A protein surface crowded with aspartate and glutamate poses a chemical problem: its carboxylates and exposed backbone are well solvated, and a binder must compensate for the water it displaces. The site considered here, on the DUF7716 domain-containing protein of Vibrio nigripulchritudo, mixes such acidic groups with a few aromatic and aliphatic side chains. All structures and statements about binding below come from computation, not experiment.

Target sequence: MYLPKKNKLTFSDLSKIIIESNDLNLGTFCIYTTNSDVIISERTDVYIDDYPTGDEEGEDLFSDFVIEHNLELLYYGDQFVDVINNLRAQNVPLTIENIIIAANFWLENDNFFTFSG

Starting design, an 81-residue minibinder: MKVILESEEVEEVFEAKDLEEVLSLLREFMKKHPSPHYRVTIIVGGEEIVAKSQPAPNPLMRLRRLLHIVKRKFKRWLRRQ

Backbone model:
Amino acid sequence: MYLPKKNKLTFSDLSKIIIESNDLNLGTFCIYTTNSDVIISERTDVYIDDYPTGDEEGEDLFSDFVIEHNLELLYYGDQFVDVINNLRAQNVPLTIENIIIAANFWLENDNFFTFSG
Amino acid sequence: MKVILESEEVEEVFEAKDLEEVLSLLREFMKKHPSPHYRVTIIVGGEEIVAKSQPAPNPLMRLRRLLHIVKRKFKRWLRRQ
């Protein structure tokens, strides 16, 4: 599945693309939003763009698109892949609702959410 | 504000006047104490902001990711004040 870079998506749209894809390489891009301290919902606006380059001090150097649109990094792509793969390992349904729960938990706690069945 | 930096075997406590000093201290701490795991605790305004390192393919990416987490959580705290 090809991800639509530099296009406004809802988090629900992004989740549907991930659910429908068996072989999505999320580690090659990042997820951006207008306000990185948001609590993610189905309607949260997100953008997909390239991984930022970095300097030797560990600072991200963002693309012109990210800068021009005043976007903030929400997830490195491989961080989000880790969240999704953790859900798969728990044998819970990959629904939009479950993805939102796991994504918000990870942003708040820097750890994976464990569903209690 | 008070900053507690931890690796698996080392804990160091600092005072920092702003976020930039916190980030500078973290860079130096991670350089001085290579580890697969870190925790940053910022005590400010009677609250705790906690950030934990994530798995990363190399030390530079581990640094970038942890710096990002610290920045994001601190920014969120500021907006809530």
């Amino acid at each position: 599945m090809y991800l639509p870079k530099k296009n406004k998506l809802t988090f629900s749209d992004l989740s549907k693309i991930i659910i429908e894809s068996n072989d999505l390489n999320l580690g090659t891009f990042c997820i951006y939003t207008t306000n990185s301290d948001v609590i993610i919902s189905e309607r949260t606006d997100v953008y997909i763009d390239d991984y930022p380059t970095g300097d030797e001090e560990g600072e991200d150097l963002f693309s012109d698109f990210v800068i021009e649109h005043n976007l903030e990094l929400l997830y490195y792509g491989d961080q989000f892949v880790d969240v999704i793969n953790n859900l798969r390992a728990q044998n819970v349904p990959l629904t939009i609702e479950n993805i939102i729960i796991a994504a918000n938990f990870w942003l708040e706690n820097d750890n994976f959410f464990t569903f209690s069945g | 504000m008070k900053v507690i930096l931890e690796s698996e075997e080392v804990e160091e406590v600092f005072e920092a006047k702003d976020l930039e000093e916190v980030l500078s201290l973290l860079r130096e701490f991670m350089k001085k104490h290579p580890s697969p795991h870190y925790r940053v605790t910022i005590i400010v305004g009677g609250e705790e902001i906690v950030a934990k390192s994530q798995p990363a393919p190399n030390p530079l990416m581990r640094l970038r990711r942890l710096l990002h987490i610290v920045k994001r959580k601190f920014k969120r705290w500021l907006r809530r004040q």

The binder meets the target mainly through helix 2, with additions from helix 1, strand 4 and a loop. Each mutant is made from, and compared with, the best design so far.

The first mutant, R76V in helix 2, is predicted to bind about as tightly as the starting design. Arginine lies against target D37 and forms a salt bridge with target E108, whereas valine keeps only the D37 contact. That bridge appears dispensable here, but removing it brings no gain, and R76 stays.

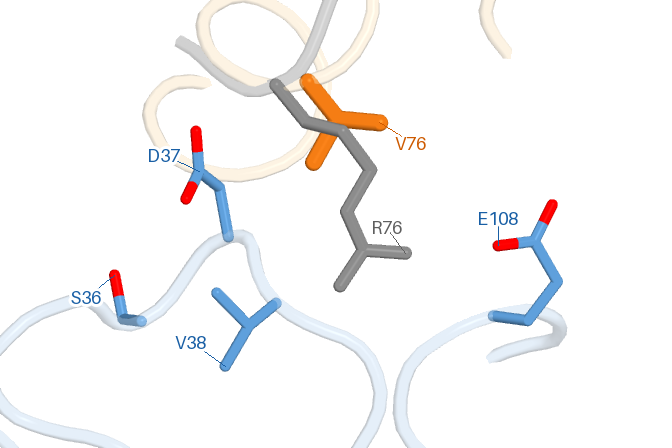
R76V near target S36, D37, V38 and E108, with the old side chain in gray, the new one in orange and target residues in blue. In every panel, a dashed line is a polar contact in that particular model; some don't hold up in repeat predictions, and the text doesn't count them.

L67I, also in helix 2, makes no appreciable difference in silico. Leucine and isoleucine both rest on target G58, so moving the branch point leaves the chemistry much as it was. Leucine is retained.

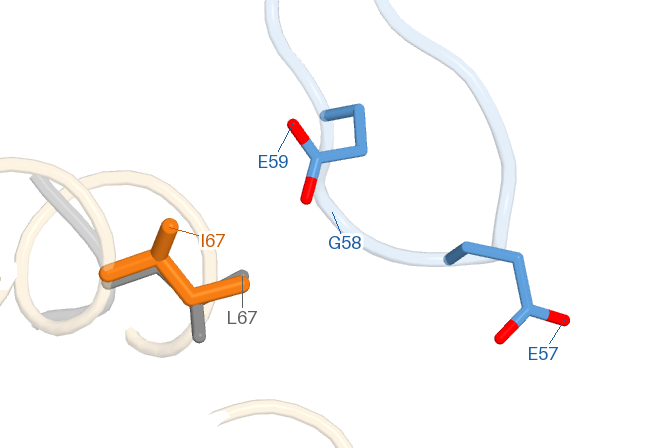
L67I beside target E57, G58 and E59.

Near the end of the same helix, R79H leaves predicted binding essentially unchanged. Arginine hydrogen-bonds to target N35 and pairs with the charges of D37 and E72. The shorter histidine gives these up but stays against D37 and hydrogen-bonds to it, which may be adequate compensation. The mutation is not kept.

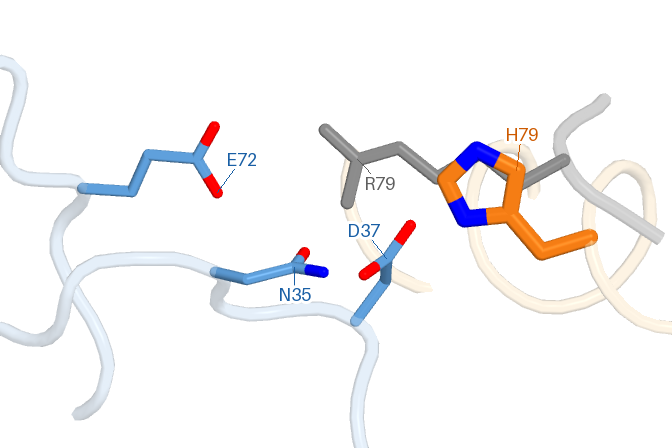
R79H with target N35, D37 and E72.

The helix 2 double mutant L60H and R64I underperforms the starting design in silico. Binder L60 only grazes target D55, E56 and G58, while R64 donates a hydrogen bond to the backbone of target P52 and forms a salt bridge with target D60. The mutant cannot be placed reliably on the target. Losing the arginine is a plausible cause, although the two mutations cannot be separated.

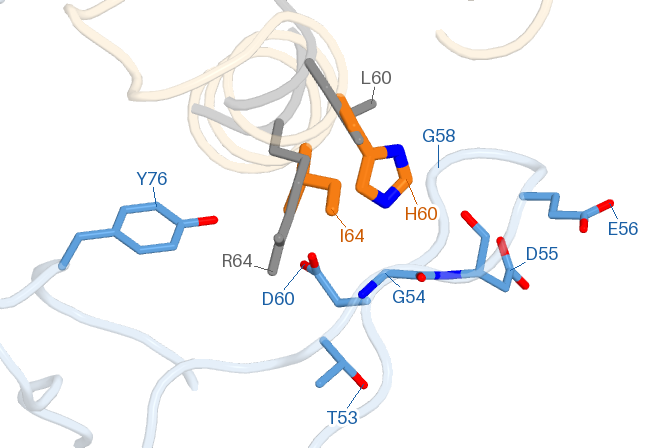
R64I and L60H near target residues including G54, D55, G58 and D60.

Combining R27Y in helix 1 with R76L in helix 2 gives a mutant predicted to bind more weakly. The original arginines pair with target E59 and E108, respectively, and R27 also bonds to the backbone of target E57. No dependable model of the new complex emerges. Since valine was tolerated at position 76, suspicion falls on R27Y, but it is not tested alone. Both arginines stay.

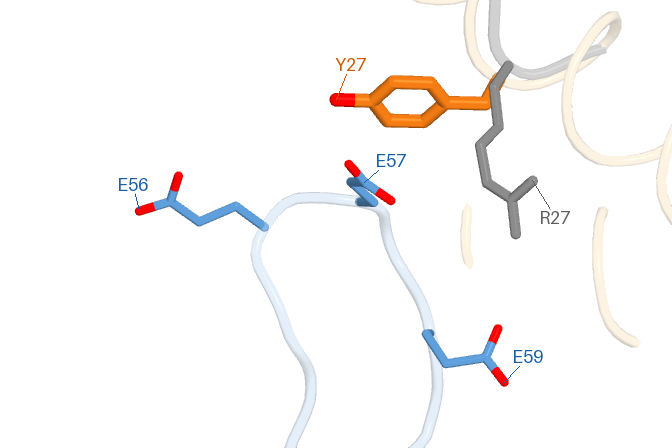
R27Y beside target E56, E57 and E59.

E8G, in a binder loop, performs on a par with the starting design in silico. Neither glutamate nor glycine makes lasting contact with the target, which fits the lack of effect. The starting sequence remains the best design so far.

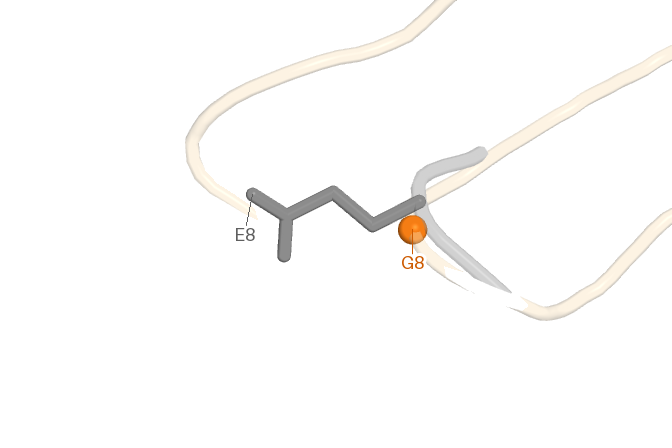
E8G, with no target residue close enough to be drawn.

With I69R in helix 2, the binder is predicted to bind far more tightly. Isoleucine merely brushes target D110. Arginine forms a salt bridge with that carboxylate, lies along target W106 and L107, and hydrogen-bonds to their backbones. Its long stem and charged, hydrogen-donating tip seem well matched to a patch offering nonpolar surface, carbonyls and an acid together. Some contacts shift elsewhere, including loss of the bridge from binder R64 to target D60. I69R is carried forward.

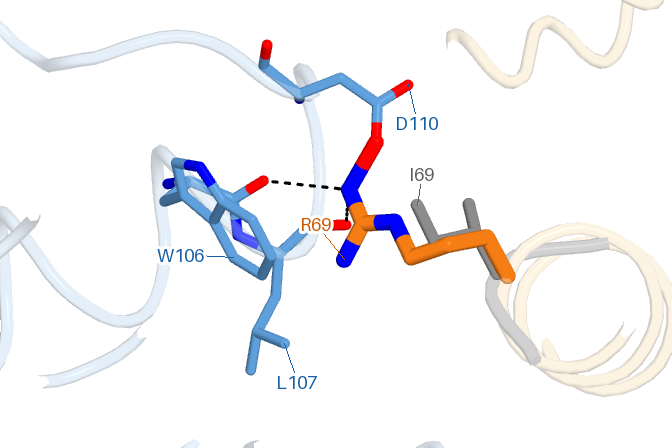
I69R with target W106, L107 and D110.

Next come R65I and R69L together in helix 2, and this mutant underperforms by a wide margin in silico. Both new side chains still touch the target, I65 at Y76 and Q79, and L69 at W106 and D110. Neither can reproduce the salt bridges to target D78 and D110, or the backbone hydrogen bonds made by R69. Nonpolar contact appears a poor substitute, and the pair is discarded.

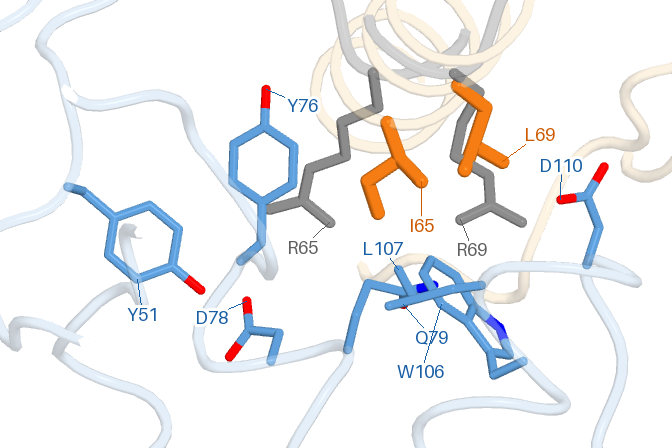
R69L and R65I among target residues including Y76, D78, W106 and D110.

R65G is predicted to bind more weakly than the best design so far. Arginine covers target Y76 and pairs with D78, whereas glycine scarcely reaches target Y76 and Q79. Lost packing, lost charge and glycine's low helix propensity could all contribute.

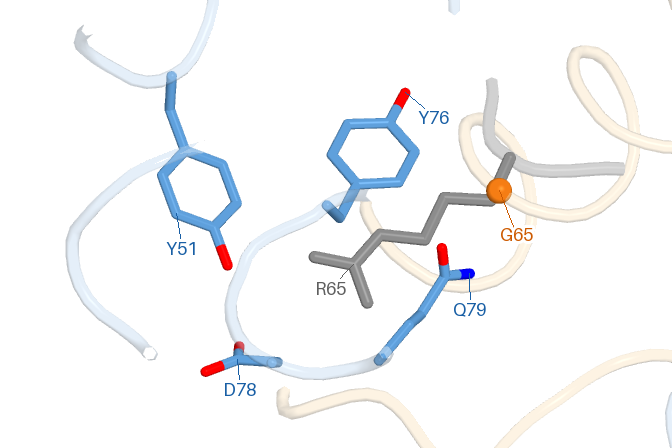
R65G near target Y51, Y76, D78 and Q79.

Made alone, R65I also underperforms in silico, so R65 stays. Isoleucine preserves packing against target Y76 and adds Q79 but, like glycine, offers nothing to D78. This points to the polar contact as the important loss. The setback is smaller than with R65I and R69L combined, implying that R69L carries a cost of its own.

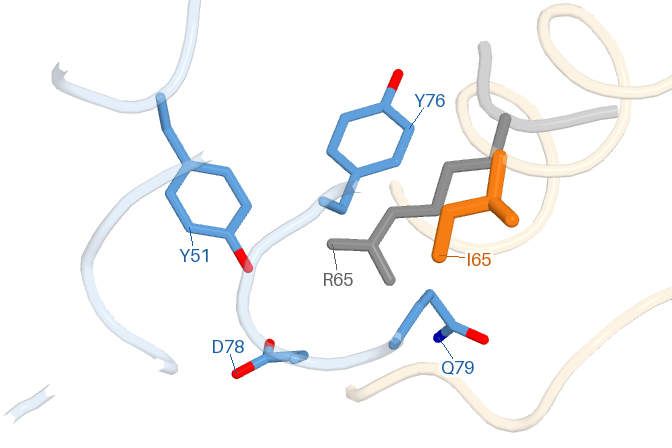
R65I facing target Y51, Y76, D78 and Q79.

The helix 2 mutation L67K yields tighter predicted binding. Where leucine simply rests on target G58, lysine hydrogen-bonds to that residue's backbone and forms a salt bridge with target E59. Binder R27 meanwhile switches its salt bridge from target E59 to E57. Because isoleucine changed little here, the benefit probably comes from bringing a positive donor to this acidic stretch. L67K joins I69R in the best design so far.

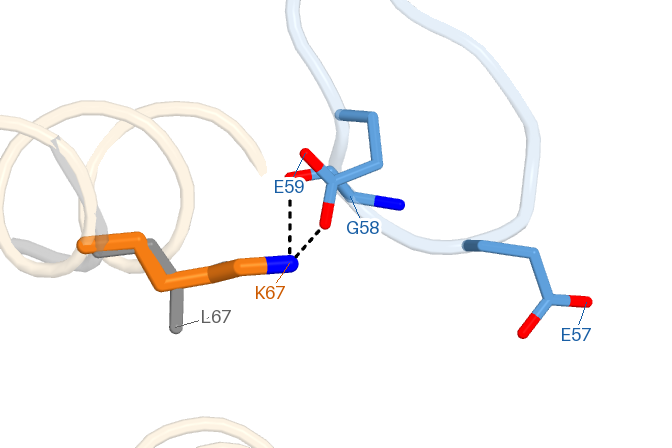
L67K beside target E57, G58 and E59.

L60F, in helix 2, is predicted to bind more weakly and is dropped. Leucine makes glancing contact with target D55 and G58, and phenylalanine finds no consistent partner. So small a change in contacts does not explain the result.

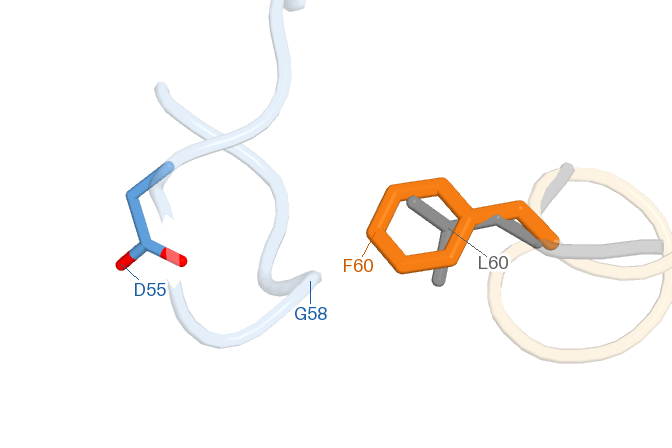
L60F near target D55 and G58.

A mutant carrying R65Y and K71R, both in helix 2, outperforms the best design so far in silico. Tyrosine spreads across target Y76, D78 and Q79 and replaces the salt bridge to D78 with a hydrogen bond. At binder position 71, arginine keeps lysine's bridge to target E59. Elsewhere, binder Q54 gains a hydrogen bond to target W106. The visible change is greater at position 65, but neither mutation is tested alone, and both are carried forward.

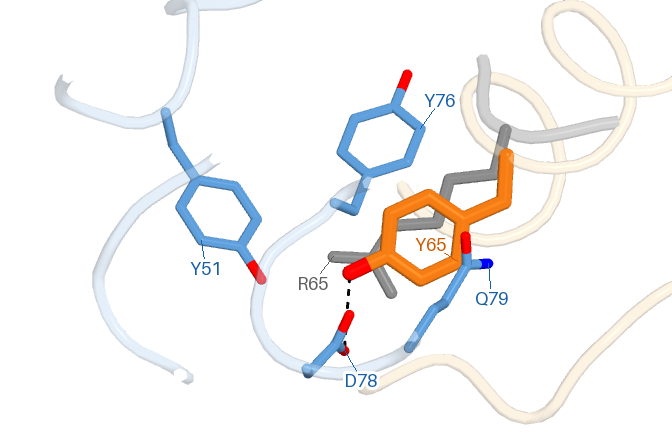
R65Y with target Y51, Y76, D78 and Q79.

The loop mutant Q54L is predicted to bind much more weakly. Glutamine hydrogen-bonds to target W106 and to the backbone of D110. Leucine, of similar size, touches both residues but can bond to neither. The amide therefore seems to matter more than the bulk, and Q54 is retained.

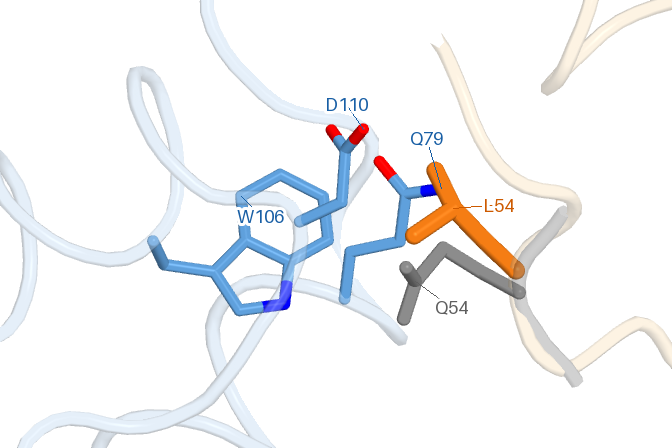
Q54L near target Q79, W106 and D110.

Back in helix 2, Y65L underperforms severely in silico and is rejected. Leucine still sits against target Y76 and Q79, but both the packing and the hydrogen bond with D78 disappear. As with glycine and isoleucine, a side chain that leaves D78 unengaged fares poorly, though loss of the aromatic ring may add to the cost.

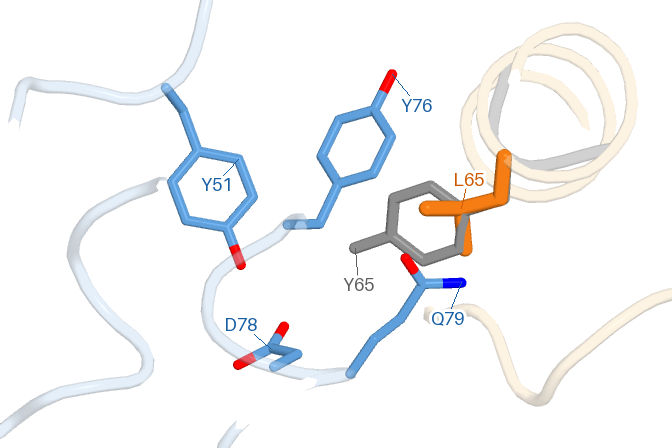
Y65L facing target Y51, Y76, D78 and Q79.

K75Y, farther along the helix, leads to weaker predicted binding. Lysine hydrogen-bonds to target N35, lies against D37 and forms a salt bridge with target E72. Tyrosine holds no stable contact, suggesting that a rigid, neutral ring cannot replace a flexible cation in this polar cluster. Lysine stays.

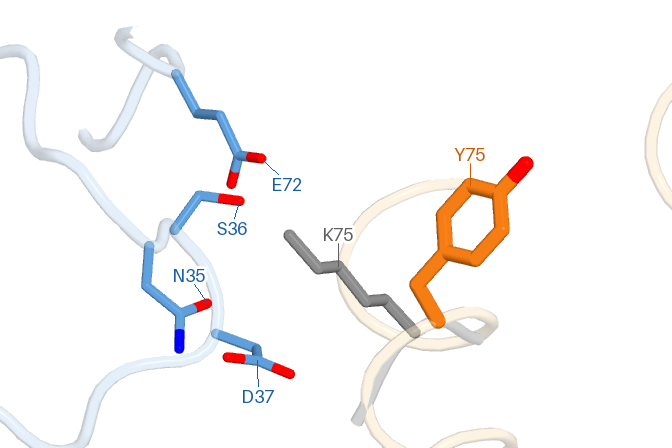
K75Y with target N35, S36, D37 and E72.

The best design overall carries R65Y, L67K, I69R and K71R. It is predicted to bind far more tightly than the starting design, and its interface is modelled with confidence.

Final sequence: MKVILESEEVEEVFEAKDLEEVLSLLREFMKKHPSPHYRVTIIVGGEEIVAKSQPAPNPLMRLRYLKHRVRRKFKRWLRRQ

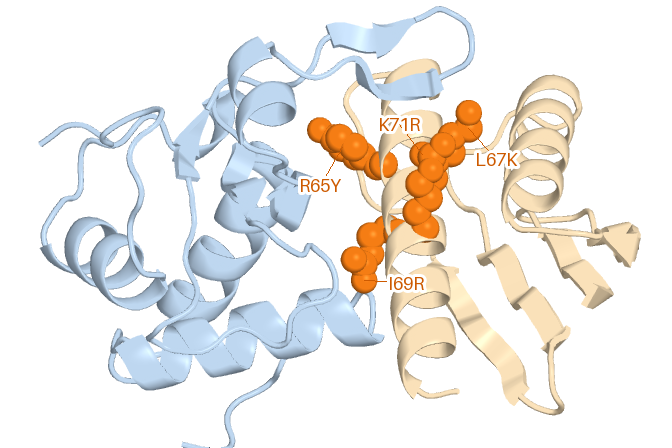
The final complex, with the target in pale blue, the binder in pale orange and the side chains that differ from the start as orange spheres.

For this target, the predictions favor a helix of long, positively charged side chains that reach both carboxylates and backbone carbonyls. The clearest case is arginine at binder position 69, facing target W106, L107 and D110. Lysine suits position 67, near target E59, and position 75, near target N35 and E72. Position 65 does best with a side chain that covers target Y76 while making a polar contact with D78, as arginine and tyrosine do, and loop position 54 favors glutamine's hydrogen-bonding amide. Binder R27, R64, H68, R71, R72 and K73 extend the modelled network, although their individual contributions are not isolated.

Positions 76 and 79 are more forgiving, accepting valine and histidine respectively, so not every modelled salt bridge is essential. The predictions argue against phenylalanine at 60, tyrosine at 75 and glycine at 65. Above all, they disfavor aliphatic side chains at 54, 65 and 69, which can touch the target while leaving its polar groups without partners.